Substitutions in a minibinder against a bacterial thioredoxin-like protein

The target was a bacterial thioredoxin-like fold domain-containing protein.

Target sequence: MALFGKKKEEVKTEPTCACNGSTEVFEAEGCCGSAENTVTSIKVLGAGCKSCHEQYENAKKAVADLGLPVEVEYITDMEKVTAYGVMSMPALVVNEKVVSMGKVLKSAEVIKLFGKLGF

Starting binder sequence: NHMIRGKIELWRLQIKRAKNLGELLERMEAAVGINLEDAKENGYMSPEEIEMYIRVFEVFRKRILKANGKGKFSAADDAELEAELKEVLQ

Folding the sequences together gives this model.
């Protein structure tokens, strides 16, 4: 039943914000405010089939349309592809995370996906 | 052919890496579902290619389920997989 409670007082000012405890962080508080990612790498995984090439071209167009300062890599080495753990191709990898697989995203869909991911 | 062979190579390599065959199969099933839906909507596979893709997937599913009951995917399982794939791909 109750519970209560409460509590009350937690010092919320947990120093308010320490992005990472061990940074030399005199400027670190600025970095905390974002939490947003920037795109640092984009890869398309595929075995060279038509749909895989289309995904690669669509990703390049999306990057160009957004003005992102990265180049899209097309990865066809199957050992590298397998290491990402994908079960289907084409796959789209952003900042080393697989964000889509088994579907050919049009450039507009890639742009929407980046928006959902916070880019 | 080229599209199907890329999928076969990927799945054989993922089987080699798998620590849990049941989990692997679940991920394969989910990915196949997305792939087929996309192919139907956007025409990336002909009806014949879709049929072949499904037949290939069912061979893998059968062999993974059988091997999962033993806890590992042995060289004998791989040989039986390859033999069945050759028959389907004729």
């Amino acid at each position: 039943m109750a519970l209560f409670g409460k509590k009350k007082e937690e010092v919320k000012t947990e120093p308010t914000c320490a992005c990472n405890g061990s940074t030399e962080v005199f400027e670190a508080e600025g970095c905390c405010g974002s939490a947003e990612n920037t795109v640092t790498s984009i890869k398309v995984l595929g075995a060279g089939c038509k749909s895989c090439h289309e995904q690669y071209e669509n990703a390049k167009k999306a990057v160009a349309d957004l003005g992102l300062p990265v180049e899209v890599e097309y990865i066809t080495d199957m050992e590298k592809v397998t290491a990402y753990g994908v079960m289907s191709m084409p796959a789209l990898v952003v900042n080393e995370k697989v964000v889509s697989m088994g579907k050919v995203l049009k450039s507009a869909e890639v742009i929407k996906l980046f928006g959902k991911l916070g880019f | 052919n080229h599209m199907i062979r890329g999928k076969i190579e990927l799945w054989r390599l993922q089987i080699k890496r798998a620590k849990n065959l049941g989990e692997l199969l679940e991920r394969m099933e989910a990915a196949v579902g997305i792939n087929l839906e996309d192919a139907k909507e956007n025409g990336y596979m002909s009806p014949e290619e879709i049929e072949m893709y499904i037949r290939v997937f069912e061979v893998f599913r059968k062999r993974i389920l059988k091997a999962n009951g033993k806890g590992k995917f042995s060289a004998a399982d791989d040989a039986e997989l390859e033999a069945e794939l050759k028959e389907v791909l004729q």

Every structure and binding effect described here was predicted by computation, not measured.

The first variant modeled carried L10D, Q14E and A31L, and it appeared to bind far more weakly than the starting design, which remained the running best. On the binder's first helix, L10 had nestled among target M78, V86, M87, S88 and M89, while Q14 had hydrogen-bonded to the backbone of target T82 and V86. On the second helix, A31 had touched target M87. The variant could not be placed reliably. Burying two carboxylates was plausibly costly, although crowding by the new leucine was also possible.

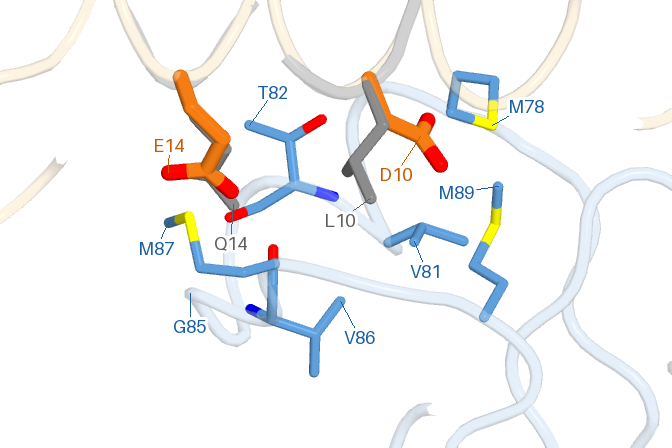
L10D and Q14E, laid onto the earlier pose near target M78, T82, V86 and M87, with old side chains gray, new ones orange and target residues blue. Dashes in these pictures mark polar contacts in a single prediction; the text counts only contacts that most of the models share.

According to the structural model, K7E, D38N and Y44L decreased binding, and they were not kept. Binder E7 gained hydrogen bonds to target S88 and the M89 backbone. However, N38 on the second helix lost the aspartate's bond to the target V104 backbone, and binder N35 let go of target G102. In a binder loop, Y44 had touched target S51 and V104 and hydrogen-bonded to E54, whereas leucine only grazed V104. These losses apparently outweighed the gains.

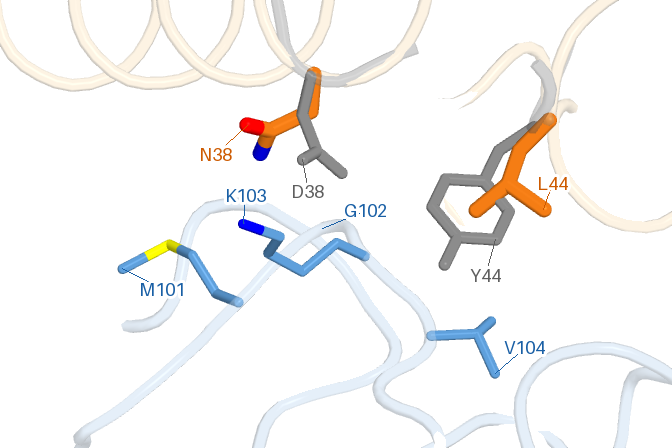
Y44L and D38N near target G102, K103 and V104, with the old binder laid onto the new pose.

The H2Y and L10E variant was predicted to engage the target far less strongly than the running best did, and was dropped. Binder H2 had hydrogen-bonded to the backbone of target A47, and L10 had filled a largely nonpolar site. No dependable pose emerged. A charge among the target's methionines was a likely liability, though the tyrosine may have contributed.

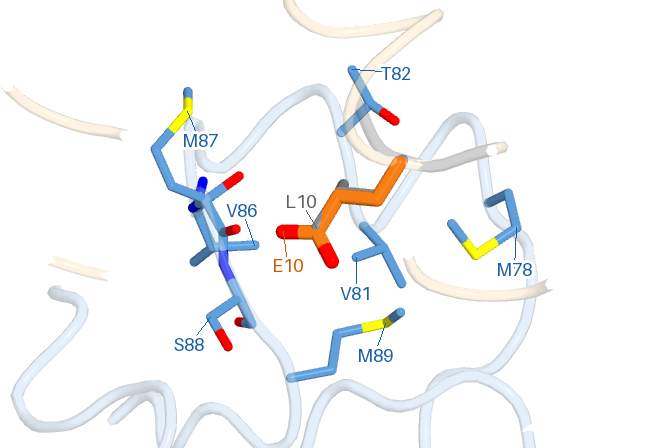
L10E, laid onto the earlier pose near target M78, V86 and M89.

Modeled next were L10M and R17L, which appeared to impair binding severely and were discarded. Binder R17, on the first helix, had rested against target T82 and A83, and the variant's own contacts could not be established. Because methionine is nonpolar, the result suggested that position 10 might need leucine's branched shape as well as its hydrophobicity, but the two substitutions were not separated.

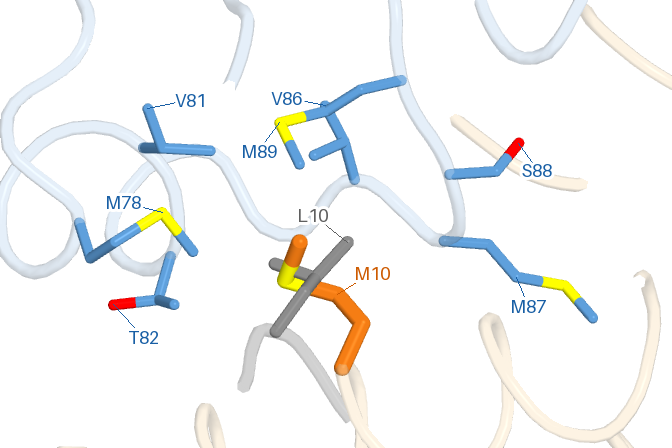
L10M beside target M78, V86, M87 and M89.

According to the model, K7Q, N35Q and M52R increased binding, and this variant became the running best. Binder K7 had only brushed target M89, whereas Q7 hydrogen-bonded to the target M87 backbone. On the second helix, Q35 exchanged asparagine's bonds to target S88 and the G102 backbone for one to the M89 backbone, while still touching G102. The glutamine amides may have had a suitable reach for this target loop. Binder position 52, on the third helix, made no lasting contact before or after, and no single substitution could be credited.

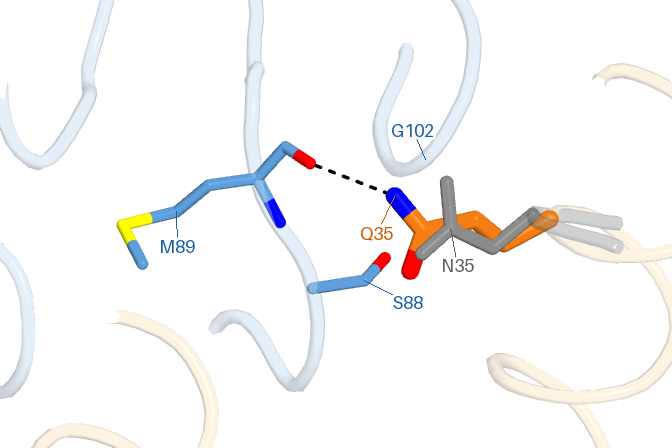
N35Q beside target S88, M89 and G102.

The R17N and M28Q variant was computed to bind much less strongly than the running best, and was set aside. Binder N17 kept little of arginine's contact with target T82, and Q28, on the second helix, scarcely reached target M87, where methionine had packed. Binder L10 also lost contact with target V86 and M87, and binder W11 lost its bond to the M87 backbone. A more polar neighbor for target M87 may have unsettled the surrounding fit.

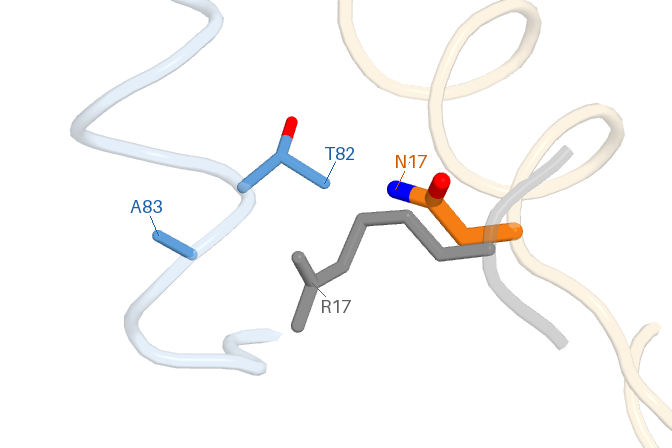
R17N beside target T82 and A83.

When E9K and N42K were modeled, they appeared to enhance binding, and both joined the running best. Binder K9 lay against target M78, as glutamate had. On the second helix, N42 had only skimmed target K106, but K42 formed a salt bridge with target E109 and a hydrogen bond to the V104 backbone. A long, positive side chain reaching an acidic partner offered the clearest explanation, although E9K may also have helped.

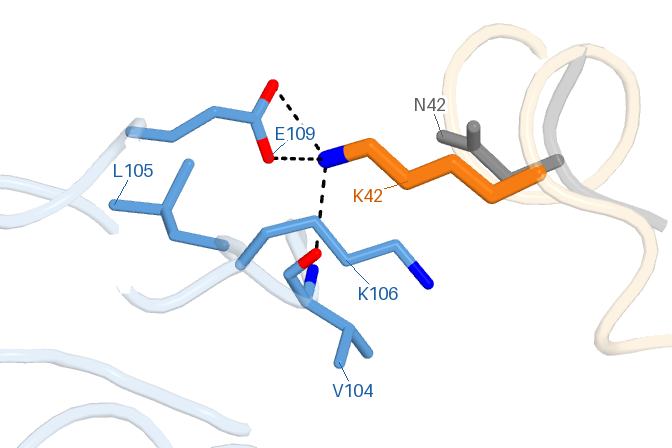
N42K beside target V104, K106 and E109.

In the structural model, Q7E, L13I and Q35N decreased binding, so the running best stood. Binder E7 bonded to target S88 and the M89 backbone in place of the M87 backbone, while N35 traded the M89 backbone for S88. On the first helix, L13 had spanned target M78 and T82, but isoleucine reached only T82. Binder W11 and M28 gained packing against target M87, seemingly too little to compensate.

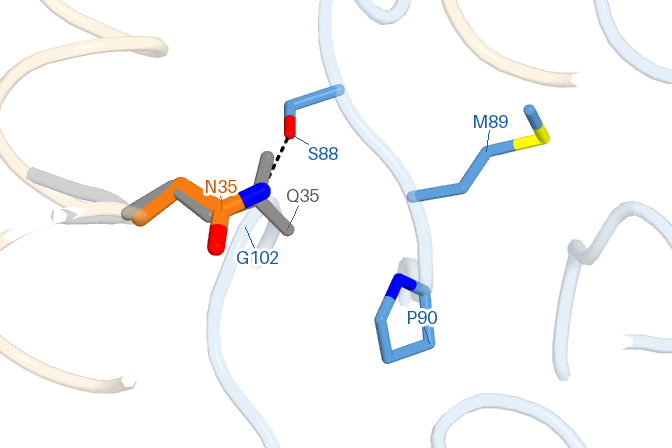
Q35N beside target S88, M89 and G102.

The K9S, L10N and I34F variant was predicted to hold the target far more weakly than the running best did, and was not retained. Binder S9 still touched target M78. So did N10, which also hydrogen-bonded to target T82 and the V86 backbone but gave up leucine's packing along V86 through M89. Binder position 34 shifted from target K103 to G21. The new polar bonds appeared to be a poor replacement for the lost packing.

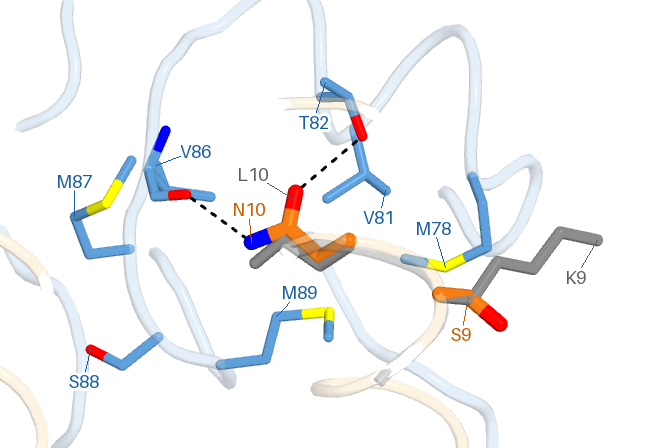
L10N and K9S near target M78, T82 and V86, with the old binder laid onto the new pose.

The modeled pair L13Y and L24F appeared to impair binding and was left behind. Binder Y13 added target E79 to leucine's contacts, and F24, on the second helix, still met target M87. Binder Q7 and M28 gained contacts too, but L10 lost target V86, and Q14 lost both its bond to the target T82 backbone and its contact with G85. The bulkier rings may have nudged these central residues out of place.

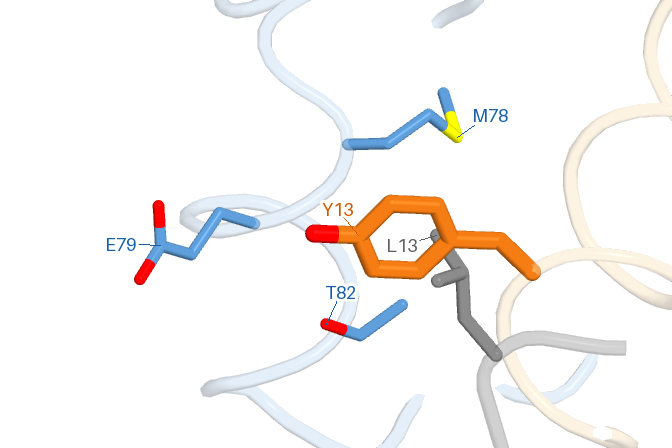
L13Y beside target M78, E79 and T82.

According to the model, R17G, R27H and D38H sharply decreased binding, and none was kept. Binder G17 lost target T82, and H27, on the second helix, hardly met target M87, against which arginine had lain. Binder H38 preserved aspartate's contacts with target K103 and V104, but neighboring K42 lost its V104 backbone bond. Glycine may also have destabilized the first helix, and removing a negative charge beside target K103 may have added to the cost.

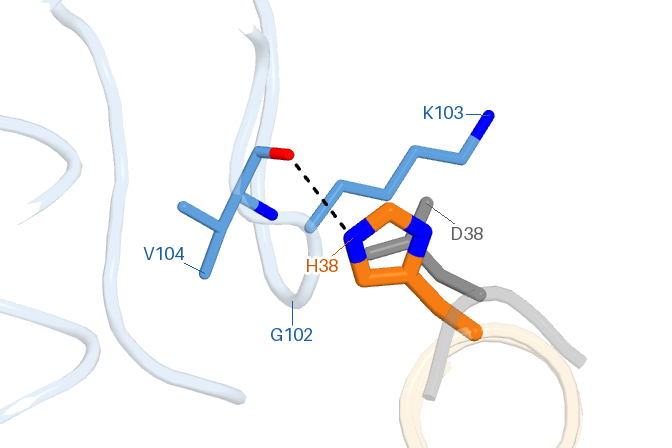
D38H beside target G102, K103 and V104.

The Q14I and D38L variant was expected to engage the target far less strongly than the running best, which stayed in place. No trustworthy arrangement of the complex was found. Both original binder residues had hydrogen-bonded to the target backbone, Q14 at T82 and V86, and D38 at V104. Hydrocarbon side chains cannot make such bonds, which was a probable reason for the decline.

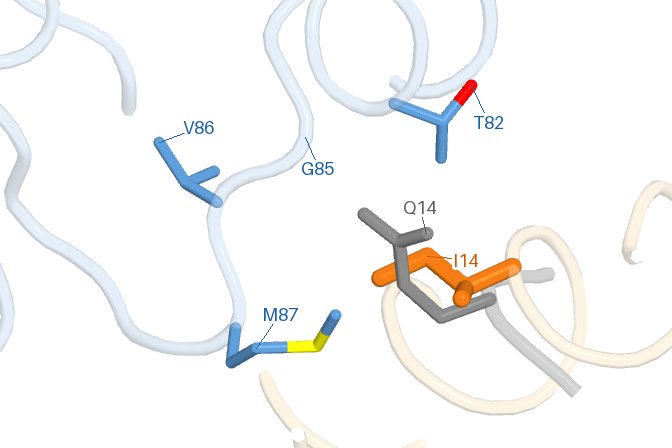
Q14I beside target T82, G85, V86 and M87.

Modeled together, E26R, E48K and G69K appeared to enhance binding, and all three entered the running best. Binder position 26 lay on the second helix, and 48 and 69 on the third. None held a steady contact with the target before or after, so contacts did not explain the gain. The added positive charge might have altered long-range electrostatics, or replacing glycine might have steadied the third helix.

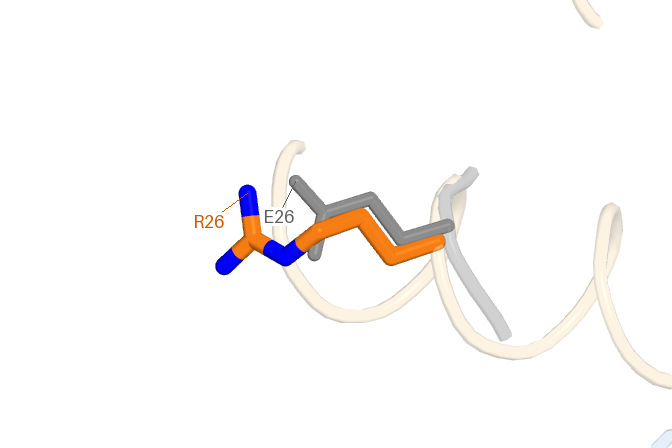
E26R, with no target residue near enough to be drawn.

In the structural model, M28W, A31S and I34R greatly decreased binding, and they were rejected. Binder W28 only grazed target M87, like the methionine in the running best. Binder S31 exchanged alanine's packing against M87 for a hydrogen bond to target S88, and R34 left target K103 for a faint contact with G102. Binder L10 also lost target V86 and M87. Again, a new hydrogen bond seemed unable to pay for lost packing.

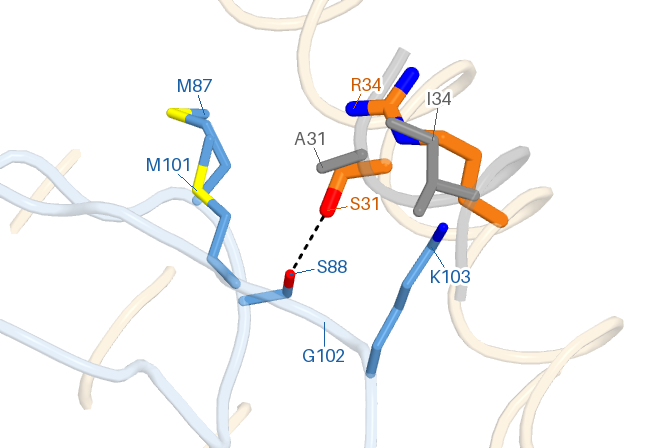
A31S and I34R near target M87, S88, G102 and K103.

The Q14F, R17N and D38E variant was predicted to bind far less strongly than the running best, and went no further. Its position on the target was too uncertain to assign contacts. Phenylalanine at binder position 14 could not reproduce glutamine's bonds to the target backbone, a plausible cause. Shortening residue 17 beside target T82 and lengthening residue 38 beside target K103 could also have mattered.

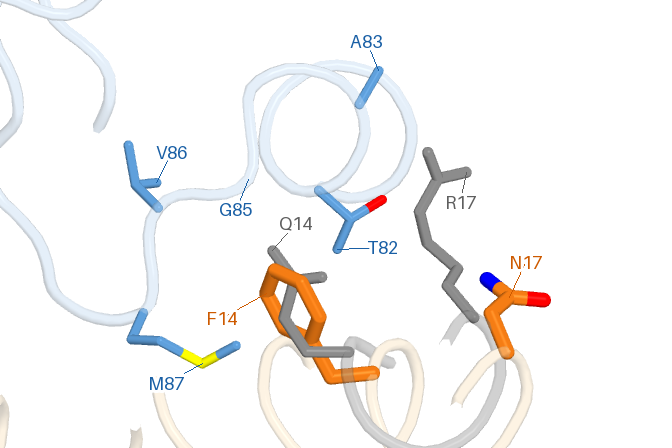
Q14F and R17N near target T82, A83, V86 and M87.

When K9I, R17A and R27L were modeled, binding appeared about the same, and the running best was unchanged. Binder I9 still touched target M78, while A17 lost target A83 and kept only a trace of contact with T82. Binder L27 lost arginine's bond to the target G85 backbone but stayed against M87, where binder M28 gained packing. Neither arginine therefore seemed essential, which cautioned against blaming earlier declines simply on the loss of R17.

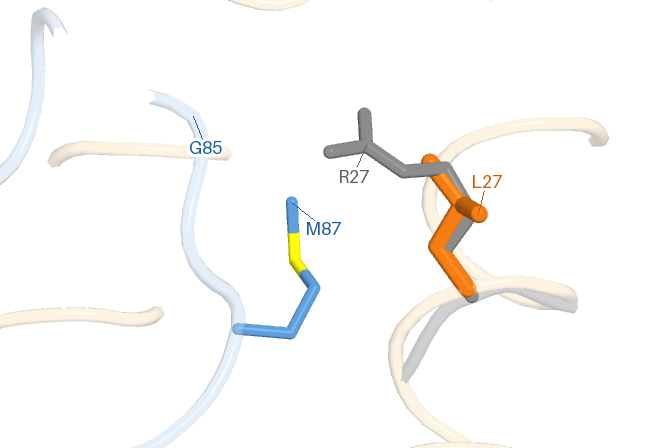
R27L beside target G85 and M87.

According to the model, L10Y and Q35V decreased binding drastically, and neither was adopted. The variant yielded no credible pose. Tyrosine was perhaps too large for the site that binder L10 had occupied between target M78 and M89, and valine could not supply Q35's hydrogen bond to the target M89 backbone.

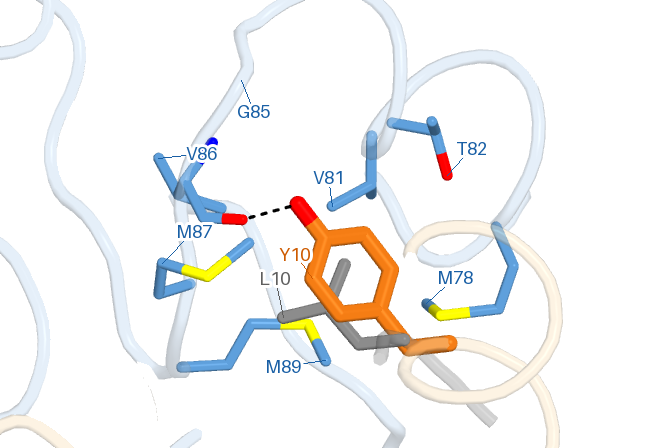
L10Y beside target M78, V86, M87 and M89.

The best design overall carried K7Q, E9K, E26R, N35Q, N42K, E48K, M52R and G69K, and was predicted to bind far better than the starting design, with a confidently modeled interface.

Final binder sequence: NHMIRGQIKLWRLQIKRAKNLGELLRRMEAAVGIQLEDAKEKGYMSPKEIERYIRVFEVFRKRILKANKKGKFSAADDAELEAELKEVLQ

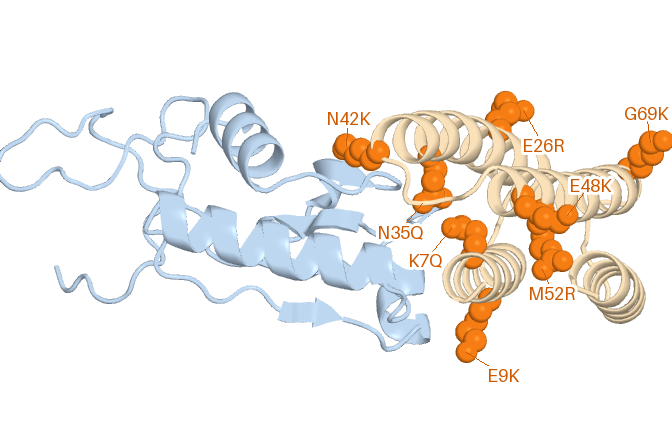
The final complex, with the target pale blue, the binder pale orange and side chains that differ from the start as orange spheres.

The predictions favored a binder whose first two helices packed closely against target M78, T82 and the loop from V86 to M89. Binder L10 sat at the center, and every variant that replaced it, whether with a charged, polar, flexible or aromatic residue, fared far worse. Around it, the favored binder residues were leucines at 13 and 24, methionine at 28, a small alanine at 31 against target M87, and isoleucine at 34 against target K103.

The predictions also favored hydrogen bonds to the target backbone: from binder Q14 to T82 and V86, Q7 and W11 to M87, Q35 to M89, and D38 and K42 to V104, with K42 also pairing with target E109. Binder positions 9, 17 and 27 tolerated one set of nonpolar replacements, and extra positive charge away from the interface accompanied gains. Since substitutions always came in groups, each preference remained an inference. What the predictions disfavored was placing polar or bulky groups in the nonpolar center, trading packing for a hydrogen bond, and putting nonpolar side chains at binder positions 14, 35 and 38.